Researcher: A phenylalanine on one strand, with leucine and methionine nearby, marks this site on a cupin type-2 domain-containing protein from Pseudomonadota.

The target is: MNNPTFSSGDFVHVPASLAAGEDVGTLLHEGVRTTTLDAFSKTRKHEVHVVDLPSRSISMTFGALQPLQGSGLHRHNYETIIYIISGTGFSMVGETLVAWTAGDAVYIPVWRWHKHINTSEDAEVTYIACENTPLLQALGVALREEAS

The starting minibinder is: SREEDALVDRAIEEVARRLMRYVPSPDFNDLMVRGASDDAPEEDAEKYEEIKALKRAFDPLTAEQRRRRRRRRRDDQ

Folding the sequences together gives this model.
């Protein structure tokens, strides 16, 4: 390959006609935090709500950390961007602590051990996490490891 | 000043190093929950209070670093 950057013309032969994606489910997940898809919260030791929409390649999760609470420590081969909605805290990403507050975003590279910590004694942290997990799951190559 | 900025950065690094003694532990969240209880064993309560003290130092330092970075951007314009 003579060019490390691909153009849109390099990726897809576009047919003479192109149909919009079919309706395969709901387009709206109403009240993500208030609907109870809470099974992950018990195993992850903090409040987690998965956005239940039929996205094929991206996922979104709403998370909350109570005062002084931390997430579980893990790593996975899907990358994550976390956007902080409210609160103040830090993330462990490998051996680095990354401090953040509301309005910040944190990048978690693939296969880095990571954990998120609420540093407030009296306020919760809320965040959105976006990951390419569904793409890797569809390819049969998604990997995740929890610290024991 | 640049010297003051470096002092803030070093203080953050020192507090972070001490926090890293606890943060990677798989049972960190359980320690925080146990240590916060009214009937916590003395050892758990002591670890909890140490972590809280480190967090109390960390937050204002990182807030100060953030303010200094904003000031530098404005001054460089």
């Amino acid at each position: 390959m003579n060019n490390p950057t691909f153009s849109s013309g390099d990726f897809v032969h576009v047919p003479a006609s192109l149909a919009a994606g079919e309706d395969v489910g709901t387009l709206l997940h109403e009240g993500v935090r208030t609907t109870t898809l809470d099974a992950f919260s018990k195993t992850r030791k903090h409040e987690v709500h998965v956005v239940d929409l039929p996205s094929r390649s991206i996922s979104m999760t709403f998370g909350a950390l109570q005062p002084l609470q931390g997430s579980g420590l893990h790593r996975h081969n899907y990358e994550t961007i976390i956007y902080i909605i409210s609160g103040t805290g830090f993330s462990m990403v490998g051996e680095t602590l990354v401090a953040w507050t509301a309005g910040d975003a944190v990048y978690i590279p693939v296969w880095r051990w990571h954990k998120h910590i609420n540093t407030s004694e009296d306020a919760e942290v809320t965040y959105i996490a976006c990951e390419n997990t569904p793409l890797l799951q569809a390819l049969g190559v998604a990997l995740r490891e929890e610290a024991s | 000043s640049r010297e003051e900025d470096a002092l803030v950065d070093r203080a953050i690094e020192e507090v972070a190093r001490r926090l890293m003694r606890y943060v990677p532990s798989p049972d960190f969240n359980d320690l925080m929950v146990r240590g916060a209880s009214d009937d916590a064993p003395e050892e758990d309560a002591e670890k909890y209070e140490e972590i809280k003290a480190l967090k109390r130092a960390f937050d204002p330092l990182t807030a100060e670093q953030r303010r200094r970075r904003r000031r530098r951007r404005r001054d460089d314009q």

How do they meet?

Modeller: The binder's three helices and a loop meet the target's strands around Phe90 and the adjoining loops. Every structure and binding effect here, however plausible, is computed rather than measured.

Researcher: Would you keep the binder replacement Glu42Pro or drop it?

Modeller: Keep it; predicted binding improves, making this the current lead. Neither residue at this helix 3 position steadily touches the target, so contacts don't explain the gain.

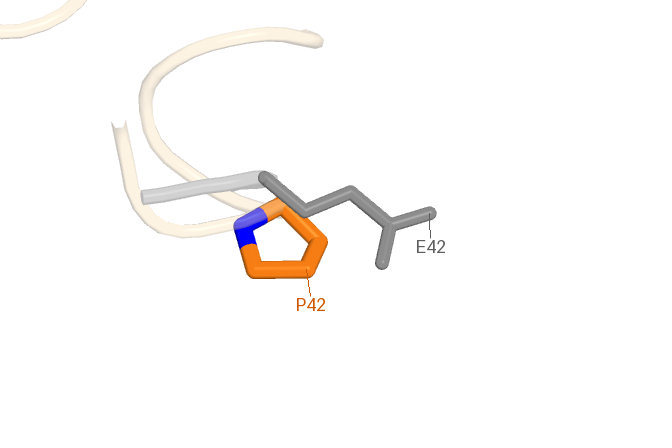
Glu42Pro, with the old side chain gray and the new one orange; target residues, blue in close-ups, are too distant to appear here. Here and below, any dashes link polar atoms that lie close in one sampled model; the text goes by what most predictions agree on, which may be fewer bonds.

Researcher: Is binding lower or higher after Asp59Ala?

Modeller: Much lower, by prediction. Asp59 in helix 3 hydrogen-bonds to the target's Thr119. Alanine's side chain cannot, and the variant has no reliable placement, suggesting that this bond helps anchor the helix.

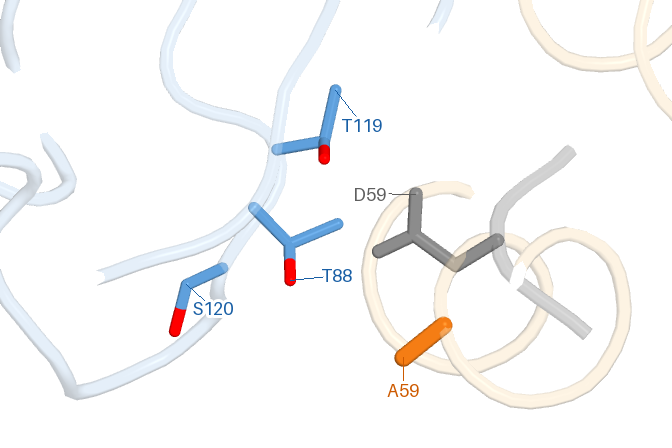
Asp59Ala beside target Thr88, Thr119 and Ser120.

Researcher: Is binding enhanced by Arg66Ala?

Modeller: No, it is predicted to diminish. Arg66, further along helix 3, forms a salt bridge with target Asp104. Losing that charge pair is the likely cost, though the variant's pose is uncertain.

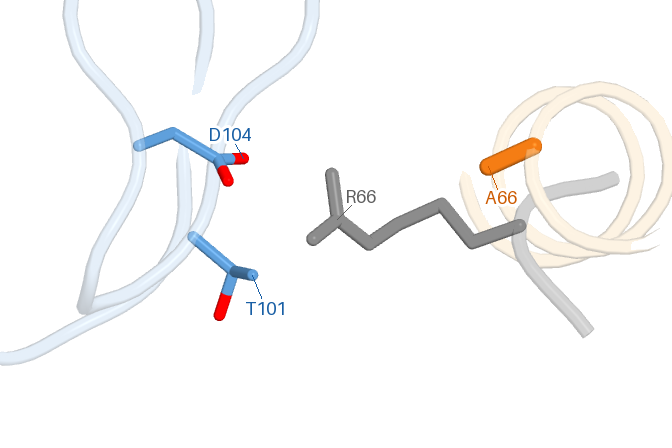
Arg66Ala beside target Thr101 and Asp104.

Researcher: Would you keep Ser25Asp + Lys52Arg?

Modeller: Keep it; modelled binding improves greatly, and it becomes the current lead. Binder loop residue 25 retains its backbone hydrogen bond to target Lys115. In helix 3, Lys52 rests against target Leu68, whereas Arg52 forms a salt bridge with target Glu121. That bridge may help, but this trial cannot separate the two replacements.

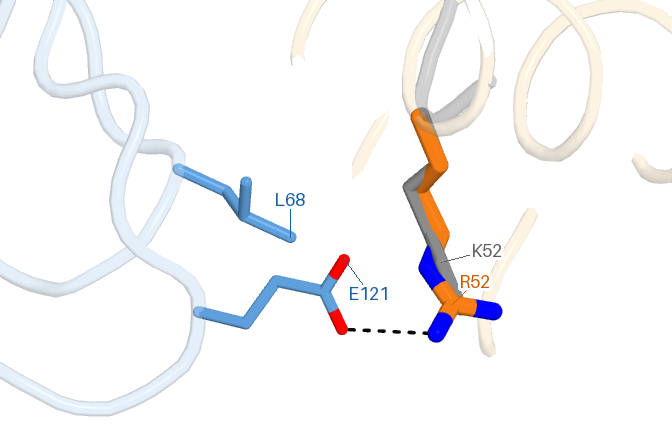
Lys52Arg beside target Leu68 and Glu121.

Researcher: Is binding lower or higher after Asp27Leu?

Modeller: Far lower in the prediction, with no dependable pose. The binder's loop residue Asp27 only grazes target Lys45, so direct contacts explain little. Perhaps a negative charge suits the lysine's surroundings better than a hydrophobic group does.

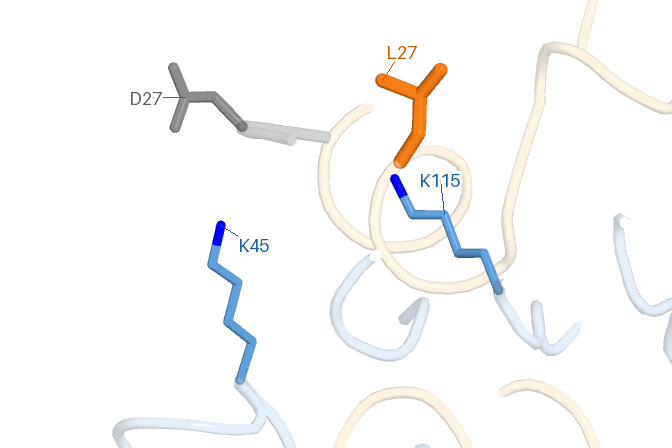
Asp27Leu laid onto the earlier design's pose, with target Lys45 and Lys115.

Researcher: Does Arg66Trp enhance binding?

Modeller: No, predicted binding falls sharply. The salt bridge to target Asp104 disappears, and tryptophan finds no lasting contact. Bulk apparently cannot substitute for positive charge.

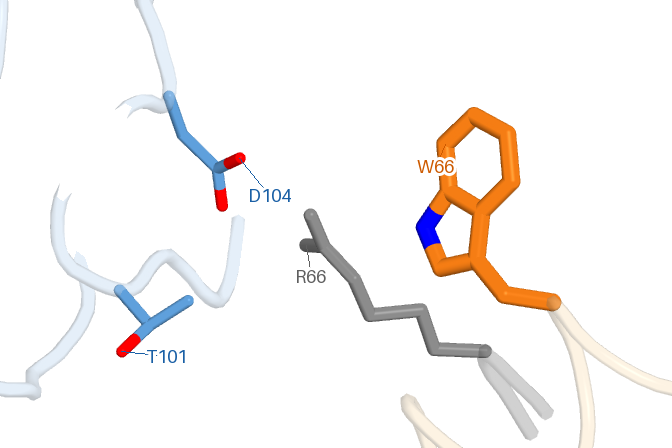
Arg66Trp beside target Thr101 and Asp104.

Researcher: Would you keep or drop Arg52Lys + Thr62Ser?

Modeller: Drop it; computed binding suffers badly. Arginine's bridge to target Glu121 gives way to a lysine that merely brushes Glu121 and Leu68. Serine lacks threonine's methyl group and hardly reaches target Ala99, where Thr62 sits snugly. Either loss on helix 3 could matter.

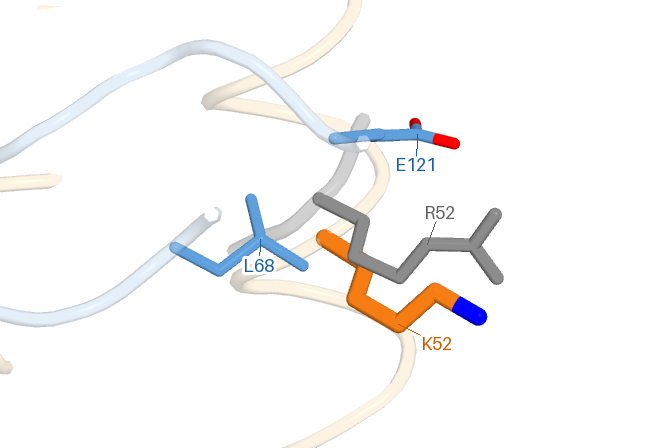
Arg52Lys beside target Leu68 and Glu121.

Researcher: Is binding lower or higher with Leu19Pro + Phe58Met?

Modeller: Much lower, as modelled, and the binder's placement becomes uncertain. Leu19 in helix 1 and Phe58 in helix 3 both press against the target's Phe90 and Leu97. Proline may disrupt its helix, while methionine gives up an aromatic ring suited to that hydrophobic patch. Their separate effects are unknown.

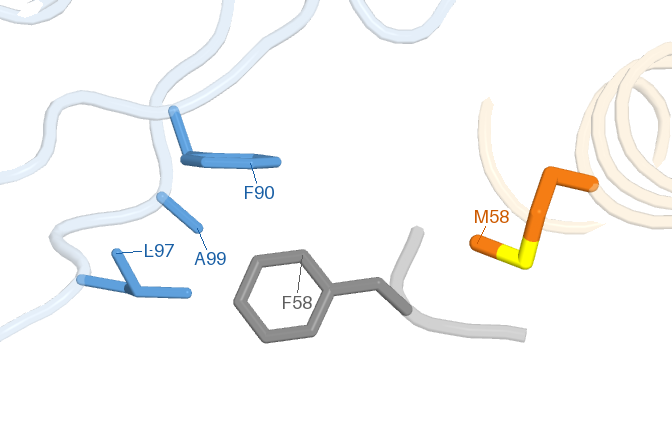
Phe58Met laid onto the earlier design's pose, with target Phe90, Leu97 and Ala99.

Researcher: Is binding enhanced by Phe28Leu?

Modeller: No, the prediction is weaker binding. Phe28 in helix 2 lies against target Lys115 and Ile117, which leucine scarcely reaches. The binder's Met32 also loses contact with target Leu68. The smaller side chain probably leaves this space underfilled.

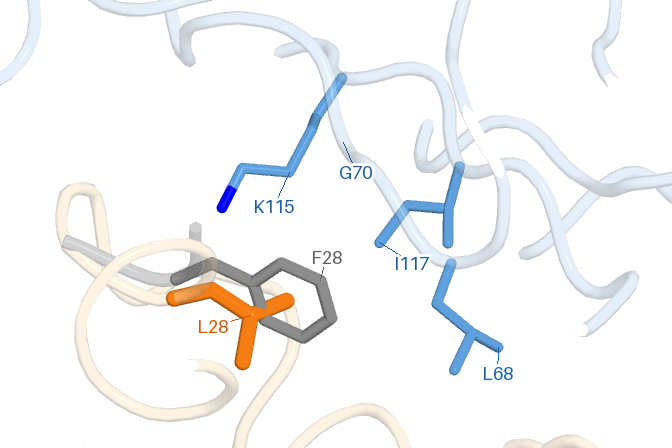
Phe28Leu among target Leu68, Gly70, Lys115 and Ile117.

Researcher: Would you keep Asp25Glu + Arg66Asn?

Modeller: Drop it; expected binding suffers greatly. Glu25 preserves the backbone hydrogen bond to target Lys115, but neighbouring binder Pro26 loses its own to target Lys45. Short, neutral Asn66 gives up the bridge to target Asp104. That fits the other Arg66 replacements, although Glu25 may contribute.

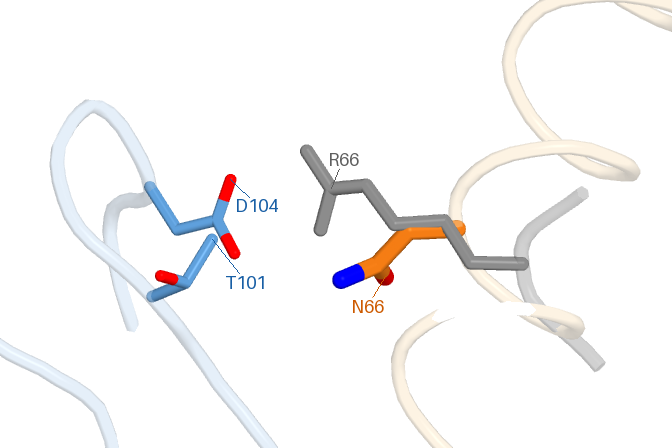
Arg66Asn beside target Thr101 and Asp104.

Researcher: Is binding lower or higher after Asn29Asp?

Modeller: Predicted binding is far lower. Asn29 in helix 2 hydrogen-bonds to the target backbone at Lys45 and Gly70. Aspartate stays against Gly70 and gains a salt bridge with Lys45, but loses those bonds. The site seems to need asparagine's amide, which can donate hydrogen bonds where a carboxylate cannot.

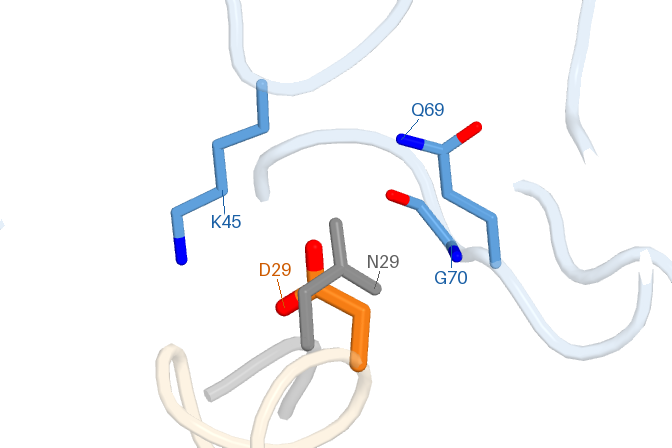
Asn29Asp beside target Lys45, Gln69 and Gly70.

Researcher: Does Asn29Gly enhance binding?

Modeller: No, modelled binding drops steeply. Glycine has no side chain to reach the target backbone and holds no steady contact. The binder's Asp30 picks up a salt bridge with target Lys45, but again a charge pair appears unable to compensate.

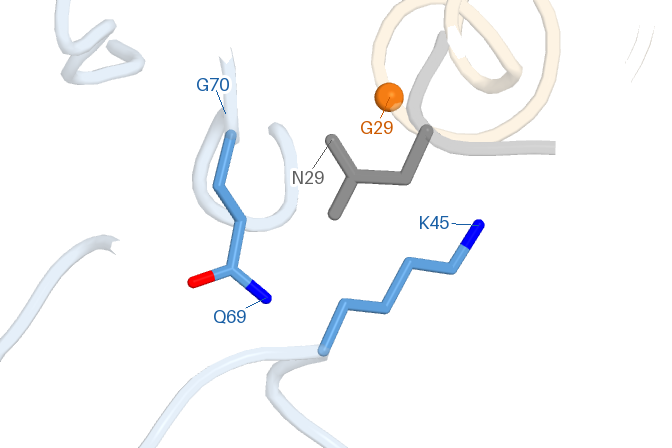
Asn29Gly beside target Lys45, Gln69 and Gly70.

Researcher: Would you keep or drop Pro24Ala + Arg56Gln?

Modeller: Drop it; predicted binding is much weaker. Alanine in the loop still touches target Met92, while Gln56 in helix 3 trades a salt bridge with target Glu121 for a hydrogen bond. Binder Val23 gains packing against target Lys115, but binder Leu19, Pro26 and Phe28 lose contacts with target Leu97, Lys45 and Lys115, respectively. Lost charge and a looser loop could both contribute.

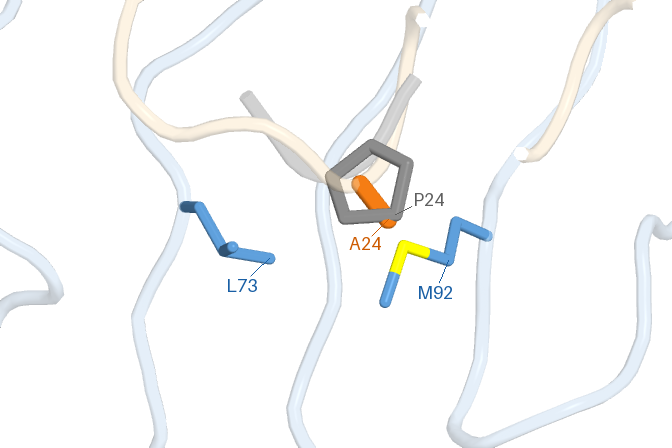
Pro24Ala beside target Leu73 and Met92.

Researcher: Is binding lower or higher with Pro24Ala + Arg71Glu?

Modeller: Far lower, by prediction. Ala24 retains the contact with target Met92, and neither residue at 71 in helix 3 steadily engages the target. Binder Met20 and Val23 gain packing against target Thr96 and Lys115, yet binder Pro26 and Phe28 lose the same contacts as before. This repetition suggests that proline's rigidity shapes the loop, though neither trial isolates it.

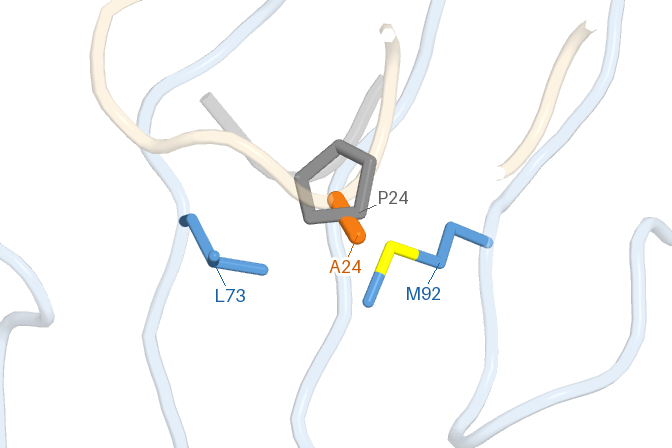
Pro24Ala with target Leu73 and Met92.

Researcher: Is binding enhanced by Phe28Tyr?

Modeller: Yes, greatly in the prediction, and this becomes the current lead. Tyrosine keeps the packing against target Lys115 and Ile117 and also reaches Gly70. Binder Asn29 shifts its packing from target Gly70 to Gln69 while retaining its hydrogen bonds. The added hydroxyl plausibly extends the fit toward that target loop.

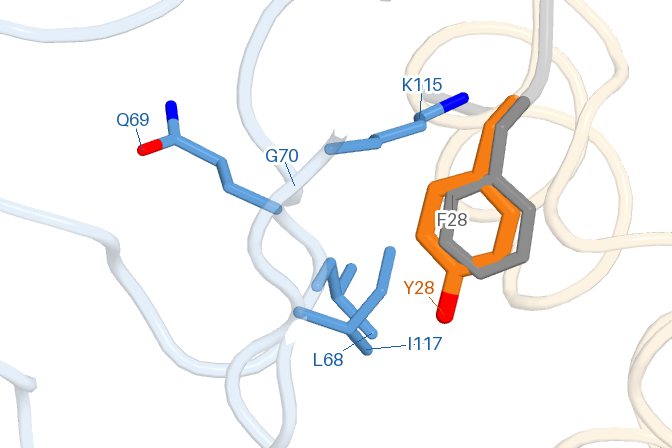
Phe28Tyr among target Leu68, Gln69, Gly70, Lys115 and Ile117.

Researcher: Would you keep Ala36Glu or drop it?

Modeller: Either way; predicted binding hardly shifts, so the current lead stays. Alanine in helix 2 only skims target Leu68, and the longer glutamate settles against it. A charged side chain may gain little from a hydrophobic partner.

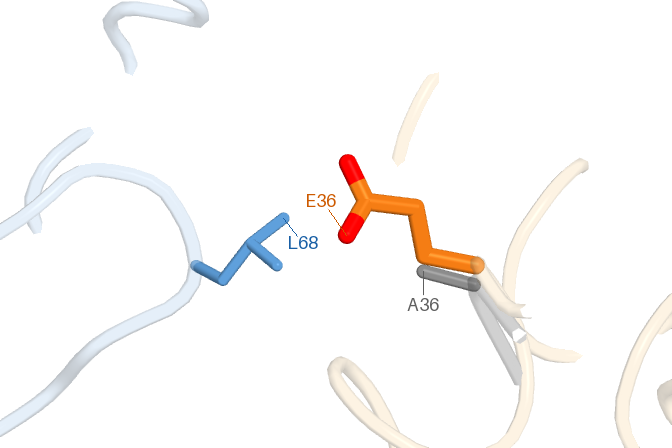
Ala36Glu beside target Leu68.

Researcher: Which design comes out best overall?

Modeller: The one carrying Ser25Asp + Phe28Tyr + Glu42Pro + Lys52Arg. It is predicted to bind far better than the start, with a confidently modelled interface.

Its sequence is: SREEDALVDRAIEEVARRLMRYVPDPDYNDLMVRGASDDAPPEDAEKYEEIRALKRAFDPLTAEQRRRRRRRRRDDQ

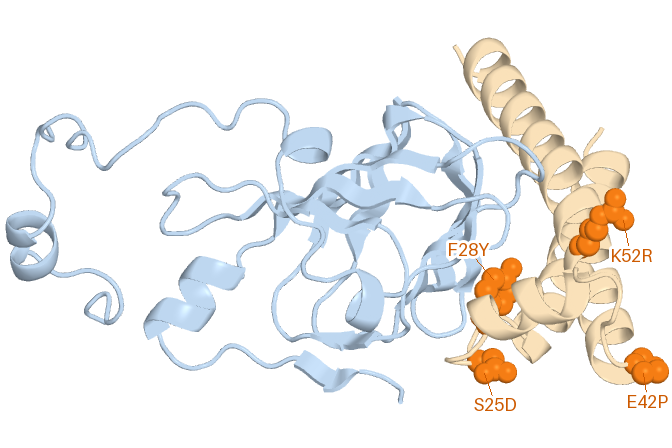
The whole final complex, with the target pale blue, the binder pale orange and side chains that differ from the start as orange spheres.

Researcher: What does this target want from a binder?

Modeller: The predictions favor hydrophobic cover over the target's Phe90, Met92, Leu97 and Ile117, supplied by binder Leu19, Met20, Val23, Pro24 and Phe58, though none of these is varied alone. In helix 2, they favor an aromatic ring at 28, preferably tyrosine, beside an asparagine at 29 that bonds to the target backbone.

Along helix 3, they favor matched partners: arginines at 52 and 56 for target Glu121, aspartate at 59 for target Thr119, threonine at 62 for target Ala99, and arginine at 66 for target Asp104. The evidence is clearest at 59 and 66, since the others change only in paired replacements.

They argue against shrinking binder residue 28, trading the amide at 29 for a charge, neutralizing 59 or 66, or putting leucine in place of Asp27. More tentatively, they discourage adding proline within helix 1 or removing it from loop position 24.